Researcher: The target is an AP2 domain-containing protein from Stenotrophomonas: MRRKLGEWEVWSSVENDGGPTYRTAIWVKHEGRGIIRAHYLQGFRHNQAEEATRFIEQQLNDVTGVSVDGTLRIR

The starting nanobody, numbered sequentially along its chain: EVQLVESGGGLVRAGGSLRLSCAASLRTYDPRYILMGWFRQDPGKEREFVAAIKWYSGSTSYPDSVKGRFTISKDNARNAVYLQMNNLKPEDTAVYYCAVLVFPNPPSPSKTYWGQGTQVTVSS

Predicted starting complex, target first:
Amino acid sequence: MRRKLGEWEVWSSVENDGGPTYRTAIWVKHEGRGIIRAHYLQGFRHNQAEEATRFIEQQLNDVTGVSVDGTLRIR
Amino acid sequence: EVQLVESGGGLVRAGGSLRLSCAASLRTYDPRYILMGWFRQDPGKEREFVAAIKWYSGSTSYPDSVKGRFTISKDNARNAVYLQMNNLKPEDTAVYYCAVLVFPNPPSPSKTYWGQGTQVTVSS
Repeated sequence: MRRKLGEWEVWSSVENDGGPTYRTAIWVKHEGRGIIRAHYLQGFRHNQAEEATRFIEQQLNDVTGVSVDGTLRIR
Repeated sequence: EVQLVESGGGLVRAGGSLRLSCAASLRTYDPRYILMGWFRQDPGKEREFVAAIKWYSGSTSYPDSVKGRFTISKDNARNAVYLQMNNLKPEDTAVYYCAVLVFPNPPSPSKTYWGQGTQVTVSS
């Protein structure tokens, strides 16, 4: 899922690094400022990719904006 | 700092129910940036996600393995989260951990805090 919030592109990722679980992140990118940043939900790992996707998309839907330094604003 | 105390574990027959509780000391965190959850772990395996609830909105998330049987809930006044576990199966046997994730929001860094765990054993 990708969203545009002003000048920011914001999307979610579900990543497996070779182990049995998936980590999730919310990514932000501002092309004009040269900022790209990942916000990992450290420690909240998931055993199924589809569930991890539903989980992180719920979190992405709560993002209302991105501050100039790439920090998330959450409803 | 966050401190988490779980309770409510025990031994139950398959088909039975248990209710886990987690009392949290949540200091000055903005509730919009707090995600609470339950995980479980078999010996020798990674922790498995069981349930999460957004502290502010109350939105919940579950894996398919527990969906419809487990319910996470919260009590804002008591700073507590609960896991109601119904129709328990032997496969649900594990140590259950309460967890709190604080989203990155200055001045607070992103971090997940864990309880010490409570044993749930489901006999056939």

Modeller: Every structure and binding outcome here is a prediction from a modelled interface, not a measurement.

Researcher: What happens with R32I and L35F, both in the binder's CDR1?

Modeller: Arg32 rests against target Arg75, and Leu35 against target Phe44 and Phe55. The predicted effect is strongly negative, so the starting design remains the running best. No reliable bound arrangement emerges, leaving no new contacts to interpret. A phenylalanine may crowd the target's rings, but either substitution could be responsible.

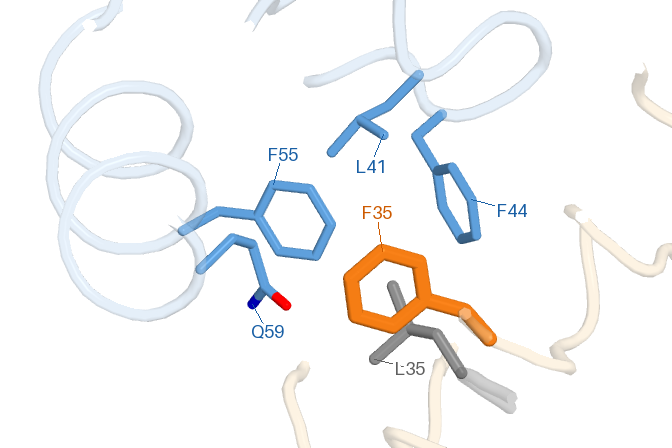
Binder substitution L35F near target Leu41, Phe44, Phe55 and Gln59, with the old side chain gray, the new one orange and target residues blue. Each close-up shows one of several predicted models, with close polar atoms joined by dashes; the discussion ignores those that don't recur across predictions.

Researcher: How about P106S in CDR3?

Modeller: Pro106 lies against Thr71, on a target strand. Predicted affinity is much higher with serine, and this variant becomes the running best. Ser106 makes a backbone hydrogen bond to Thr71, while binder Pro107 gains one to target Arg37. Removing the proline ring frees a backbone NH and loosens the loop, which probably lets it settle against the target's strands.

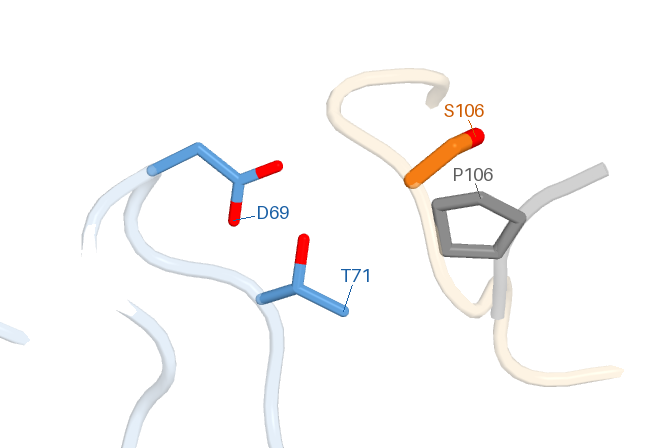
Binder substitution P106S beside target Asp69 and Thr71.

Researcher: And S59E in CDR2 together with P107E?

Modeller: Ser59 only grazes target Gln58, and Pro107 has that backbone bond to Arg37. The pair is predicted to weaken binding and is dropped. Glu59 packs against Gln58 and hydrogen-bonds to it, but brings a negative charge near target Asp62. Glu107 makes no lasting contact. Repulsion, the lost backbone bond or both could explain the decline.

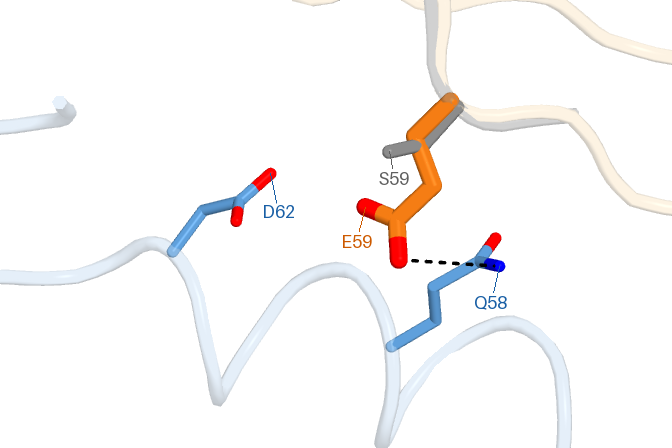
Binder substitution S59E with target Gln58 and Asp62.

Researcher: What do K54R in CDR2 and S110A in CDR3 do?

Modeller: Binder Lys54 forms a salt bridge with Asp62 on a target helix, and Ser110 hydrogen-bonds to the backbone of target Tyr40. The predicted effect is positive, so both join the running best. Binder Arg54 keeps the salt bridge, whereas Ala110 merely brushes target Tyr40 and Gln42. Arginine's broad guanidinium group may suit the carboxylate better, though the substitutions cannot be credited separately.

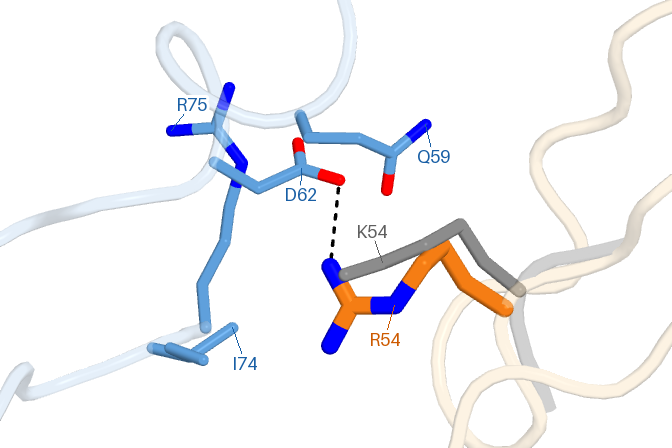
Binder substitution K54R among target Gln59, Asp62, Ile74 and Arg75.

Researcher: Suppose the binder takes R32W and R54S.

Modeller: Arg32 leans on target Arg75, and binder Arg54 pairs with Asp62. Predicted affinity is lower, and the running best stands. Trp32 spreads over target Thr71, Leu72 and Arg73, while Ser54 offers Asp62 a neutral hydrogen bond. Other contacts appear, including a salt bridge from binder Asp30 to Arg75. However, binder Tyr33 loses its hydrogen bond to target Ile74, and Ser106 and Ser108 lose the backbone bonds they have to Arg37 in the running best. Those losses and the missing Asp62 charge pair plausibly outweigh the gains.

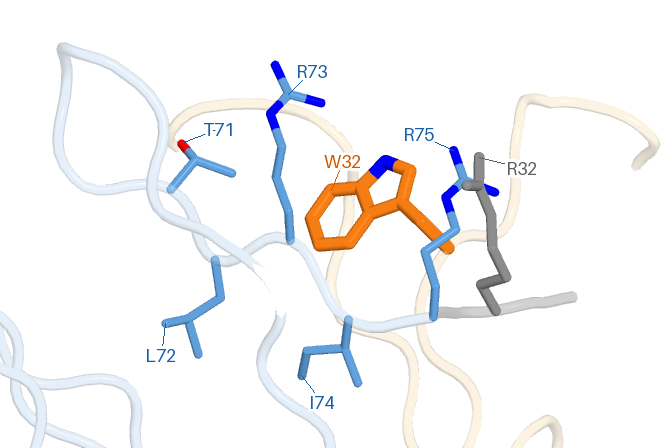
Binder substitution R32W alongside target residues Thr71 through Arg75.

Researcher: What about Y33L in CDR1 with P107E?

Modeller: Tyr33 packs against target Ile74 and hydrogen-bonds to its backbone, while Pro107 bonds to Arg37. This combination is predicted to be damaging and is set aside. Leu33 hardly reaches Ile74, and Glu107 again finds no stable partner. Binder Ser106 and Ser108 also let go of Arg37, and Phe103 leaves target Leu72, despite some new contacts elsewhere. Both variants containing Glu107 decline, suggesting that proline helps shape this loop, although P107E never appears alone.

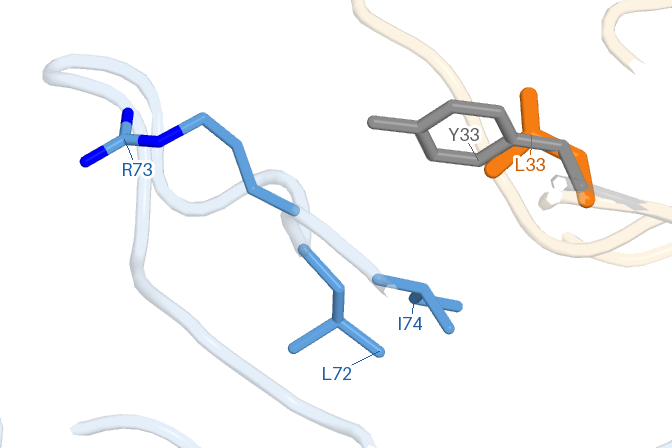
Binder substitution Y33L next to target Leu72, Arg73 and Ile74.

Researcher: How does Y33V fare with S61D in CDR2?

Modeller: Tyr33 is again the residue holding Ile74, and Ser61 lightly touches target Phe55 and Gln58. These substitutions are predicted to weaken binding greatly, so neither is kept. Val33 has no persistent contact, while Asp61 packs on Phe55 and hydrogen-bonds to its backbone. Binder Arg54 shifts to Phe55 and Gln58, abandoning Asp62. Binder Thr60 loses its backbone bond to Gln58, and Arg32 leaves Arg75. The binder seems to slip out of register, perhaps because valine is too short or aspartate sits poorly against the helix.

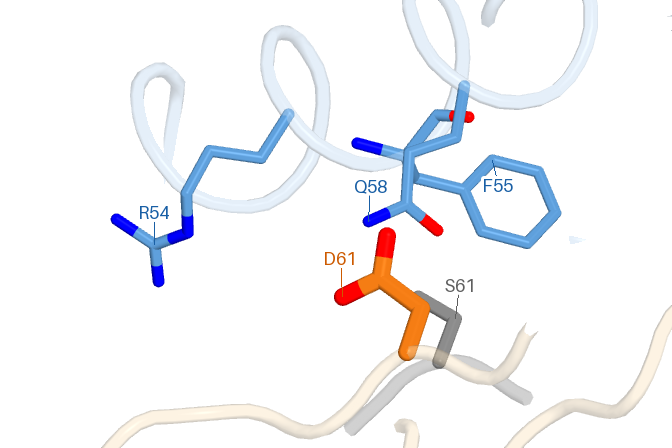
Binder substitution S61D facing target Arg54, Phe55 and Gln58.

Researcher: Does V102I in CDR3 make a difference?

Modeller: Val102 has no consistent contact with the target. Predicted affinity is essentially unchanged, and the running best keeps valine. Isoleucine does not engage the target either, so its extra carbon presumably has nothing to bury against.

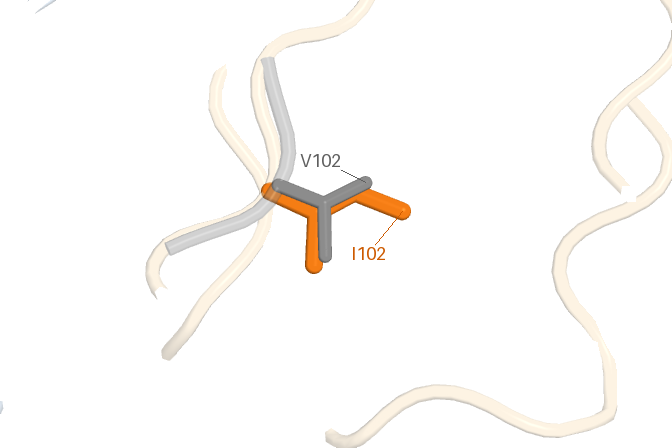
Binder substitution V102I, with no target residue near enough to draw.

Researcher: And Y33K combined with S106G?

Modeller: Tyr33 has its packing and hydrogen bond at Ile74, and Ser106 has a backbone bond to Arg37. The variant is predicted to be advantageous and takes over as the running best. Lys33 hydrogen-bonds to the backbone of target Leu72, Gly106 preserves the Arg37 bond, and binder Ser61 gains a hydrogen bond to Gln58. Lysine, like tyrosine but unlike leucine or valine, has a polar tip that can reach the target backbone. Glycine may ease the loop's fit, but their individual contributions are unresolved.

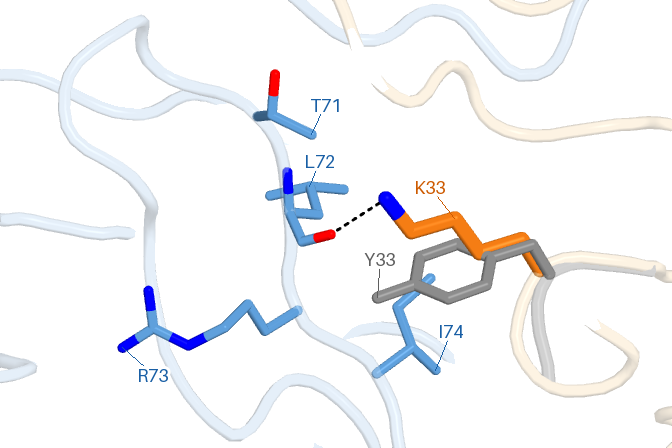
Binder substitution Y33K near target Thr71, Leu72, Arg73 and Ile74.

Researcher: What does G106E do on its own?

Modeller: Gly106 meets Arg37 through its backbone. With glutamate the predicted effect is negative, so glycine stays. Glu106 loses that bond and only skims target Asp69 and Thr71, and the bond between Ser61 and Gln58 disappears too. A larger, acidic side chain near Asp69 probably hinders the loop's close approach.

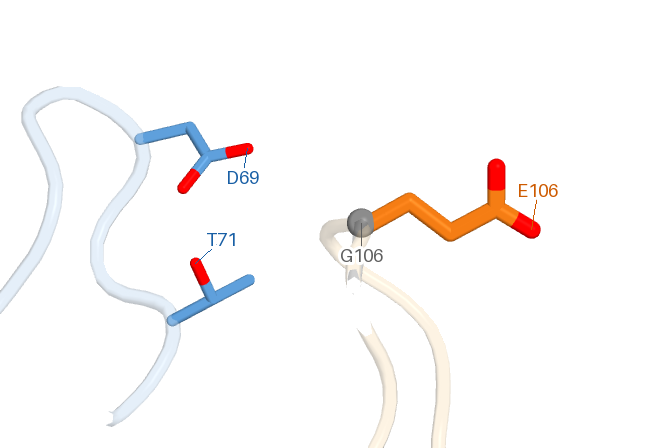
Binder substitution G106E close to target Asp69 and Thr71.

Researcher: What if L35I accompanies G106E?

Modeller: Leu35 sits against Phe44 and Phe55, and Gly106 bonds to Arg37. Together the substitutions are predicted to be tolerated, with no real gain, so the running best holds. Ile35 keeps Phe44 but trades Phe55 for target Gln59. Glu106 has only glancing contact with target His39 and Thr71. Binder Phe49, in the framework, moves from Phe55 to target Phe44, Asn47 and Glu51, and binder Asp64 is no longer near the like-charged Glu51. This rearrangement may offset the glutamate's cost.

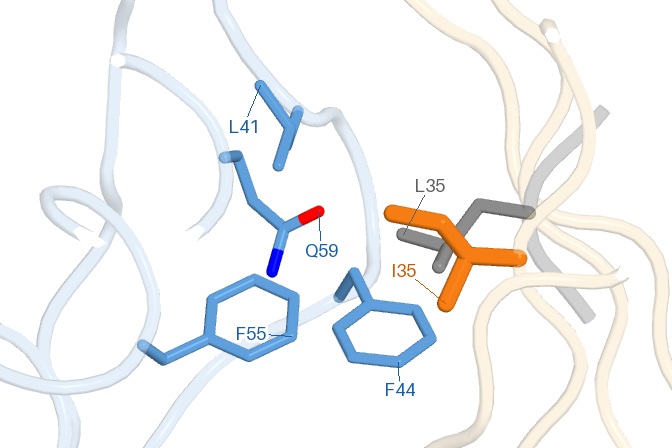
Binder substitution L35I amid target Leu41, Phe44, Phe55 and Gln59.

Researcher: And if G106E is paired with T28G in CDR1?

Modeller: Thr28 has no regular target partner, while Gly106 has Arg37. Predicted affinity is lower, and the pair is not carried forward. Gly28 stays clear of the target, Glu106 just brushes Asp69 and Thr71, and Ser61 loses Gln58. This mirrors G106E alone, making glutamate the likely cause.

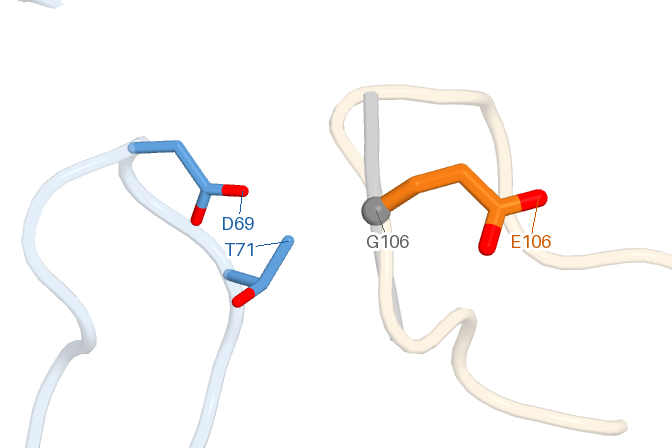
Binder substitution G106E with target Asp69 and Thr71.

Researcher: How do G106D and T112V, both in CDR3, turn out?

Modeller: Gly106 bonds to Arg37, and Thr112 packs against Phe44 while hydrogen-bonding to the backbone of target Gln42. The variant is predicted to weaken binding, leaving the running best in place. Asp106 scarcely touches His39 and Thr71, and both it and Ser108 lack bonds to Arg37. Val112 packs on target Gly43 and Phe44 but has no hydroxyl for Gln42. Either substitution could contribute, though aspartate appears to disturb the loop much as glutamate does.

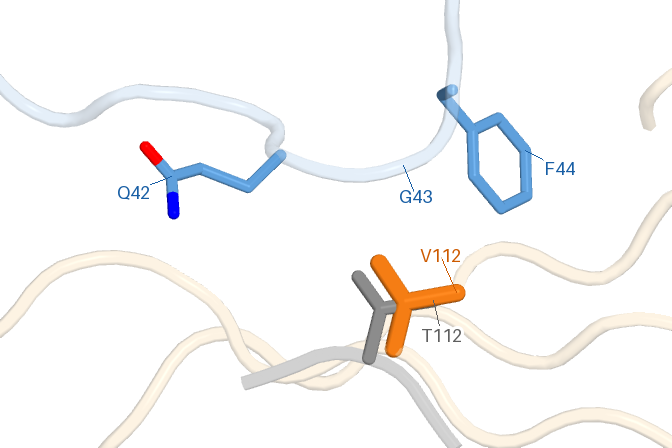
Binder substitution T112V against target Gln42, Gly43 and Phe44.

Researcher: What about T28G with L35I?

Modeller: Thr28 is uninvolved in the interface, and Leu35 contacts Phe44 and Phe55. The predicted effect is neutral, and neither is adopted. Gly28 touches nothing steadily, and Ile35 again packs on Phe44 and Gln59. Phe49 exchanges Phe55 for Asn47 and Glu51, binder Arg54 gains a hydrogen bond to the backbone of Arg75, and Ser61 loses Gln58. The gains and losses seem to balance, so isoleucine looks like a workable alternative to leucine.

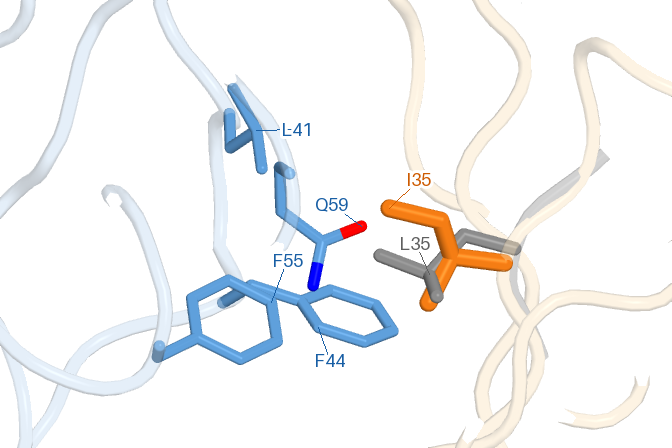
Binder substitution L35I with target Leu41, Phe44, Phe55 and Gln59.

Researcher: And T28G by itself?

Modeller: Thr28 makes no sustained target contact. Removing its side chain is predicted to be tolerated, without benefit, so threonine remains. Gly28 makes none either, which fits a position contributing little to the interface.

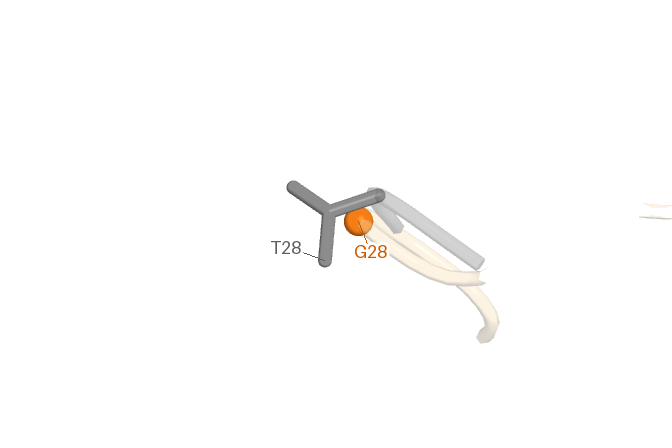
Binder substitution T28G, with no target residue within drawing distance.

Researcher: What does W55L in CDR2 do?

Modeller: Binder Trp55 has no steady hold on the target. Predicted affinity stays about level, and the running best is retained. Leu55 is similarly unengaged. Elsewhere Gly106 gains a backbone bond to Thr71 while Ser61 loses its bond to Gln58, shifts that this residue's contacts do not explain.

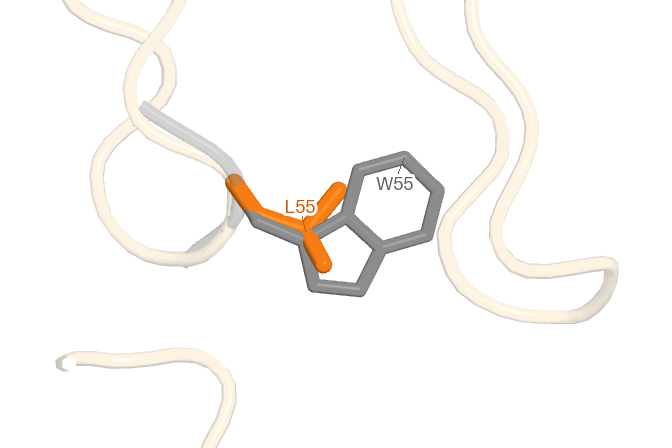
Binder substitution W55L, with no target residue close enough to show.

Researcher: Which design comes out best overall?

Modeller: The one carrying Y33K, K54R, P106G (by way of serine) and S110A. Its modelled interface is confident, and its predicted affinity is much higher than the starting design's.

Its sequence is: EVQLVESGGGLVRAGGSLRLSCAASLRTYDPRKILMGWFRQDPGKEREFVAAIRWYSGSTSYPDSVKGRFTISKDNARNAVYLQMNNLKPEDTAVYYCAVLVFPNGPSPAKTYWGQGTQVTVSS

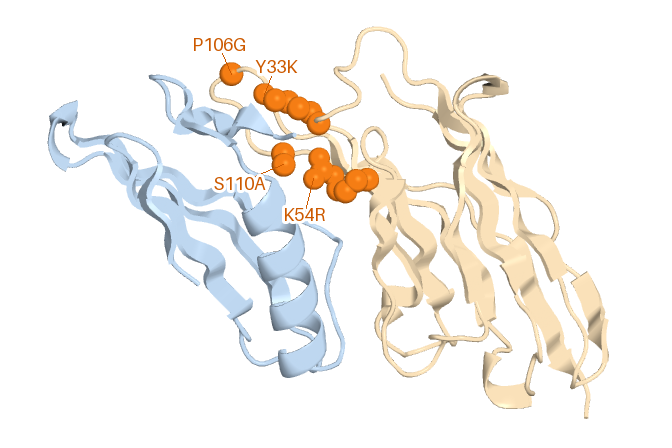
The whole final complex, with the target pale blue, the binder pale orange and side chains that differ from the start as orange spheres.

Researcher: What does this target want from a binder?

Modeller: The predictions favor hydrophobic cover for target Leu41, Phe44, Phe55, Leu72 and Ile74. Binder Leu35, Phe39, Phe49, Ala99, Leu101 and Phe103 supply it, though most are never varied, and isoleucine also serves at 35. Binder Thr112 adds both packing and a hydroxyl for the Gln42 backbone.

Around that core, they favor a positive side chain at binder position 54 for target Asp62, a long polar-tipped one at 33, and Arg32 against target Arg75. Small neutral residues at binder positions 59 to 61 hydrogen-bond to target Gln58. In CDR3, they favor glycine or serine at 106 beside Pro107, letting the backbone from 106 to 108 engage target Arg37.

They disfavor proline at 106 and, generally, acids there. Variants with acids at binder positions 59, 61 or 107, short hydrophobic residues at 33, or R32I with L35F also fare worse, although those substitutions occur only in pairs. The substitutions at binder positions 28, 55 and 102 make little predicted difference.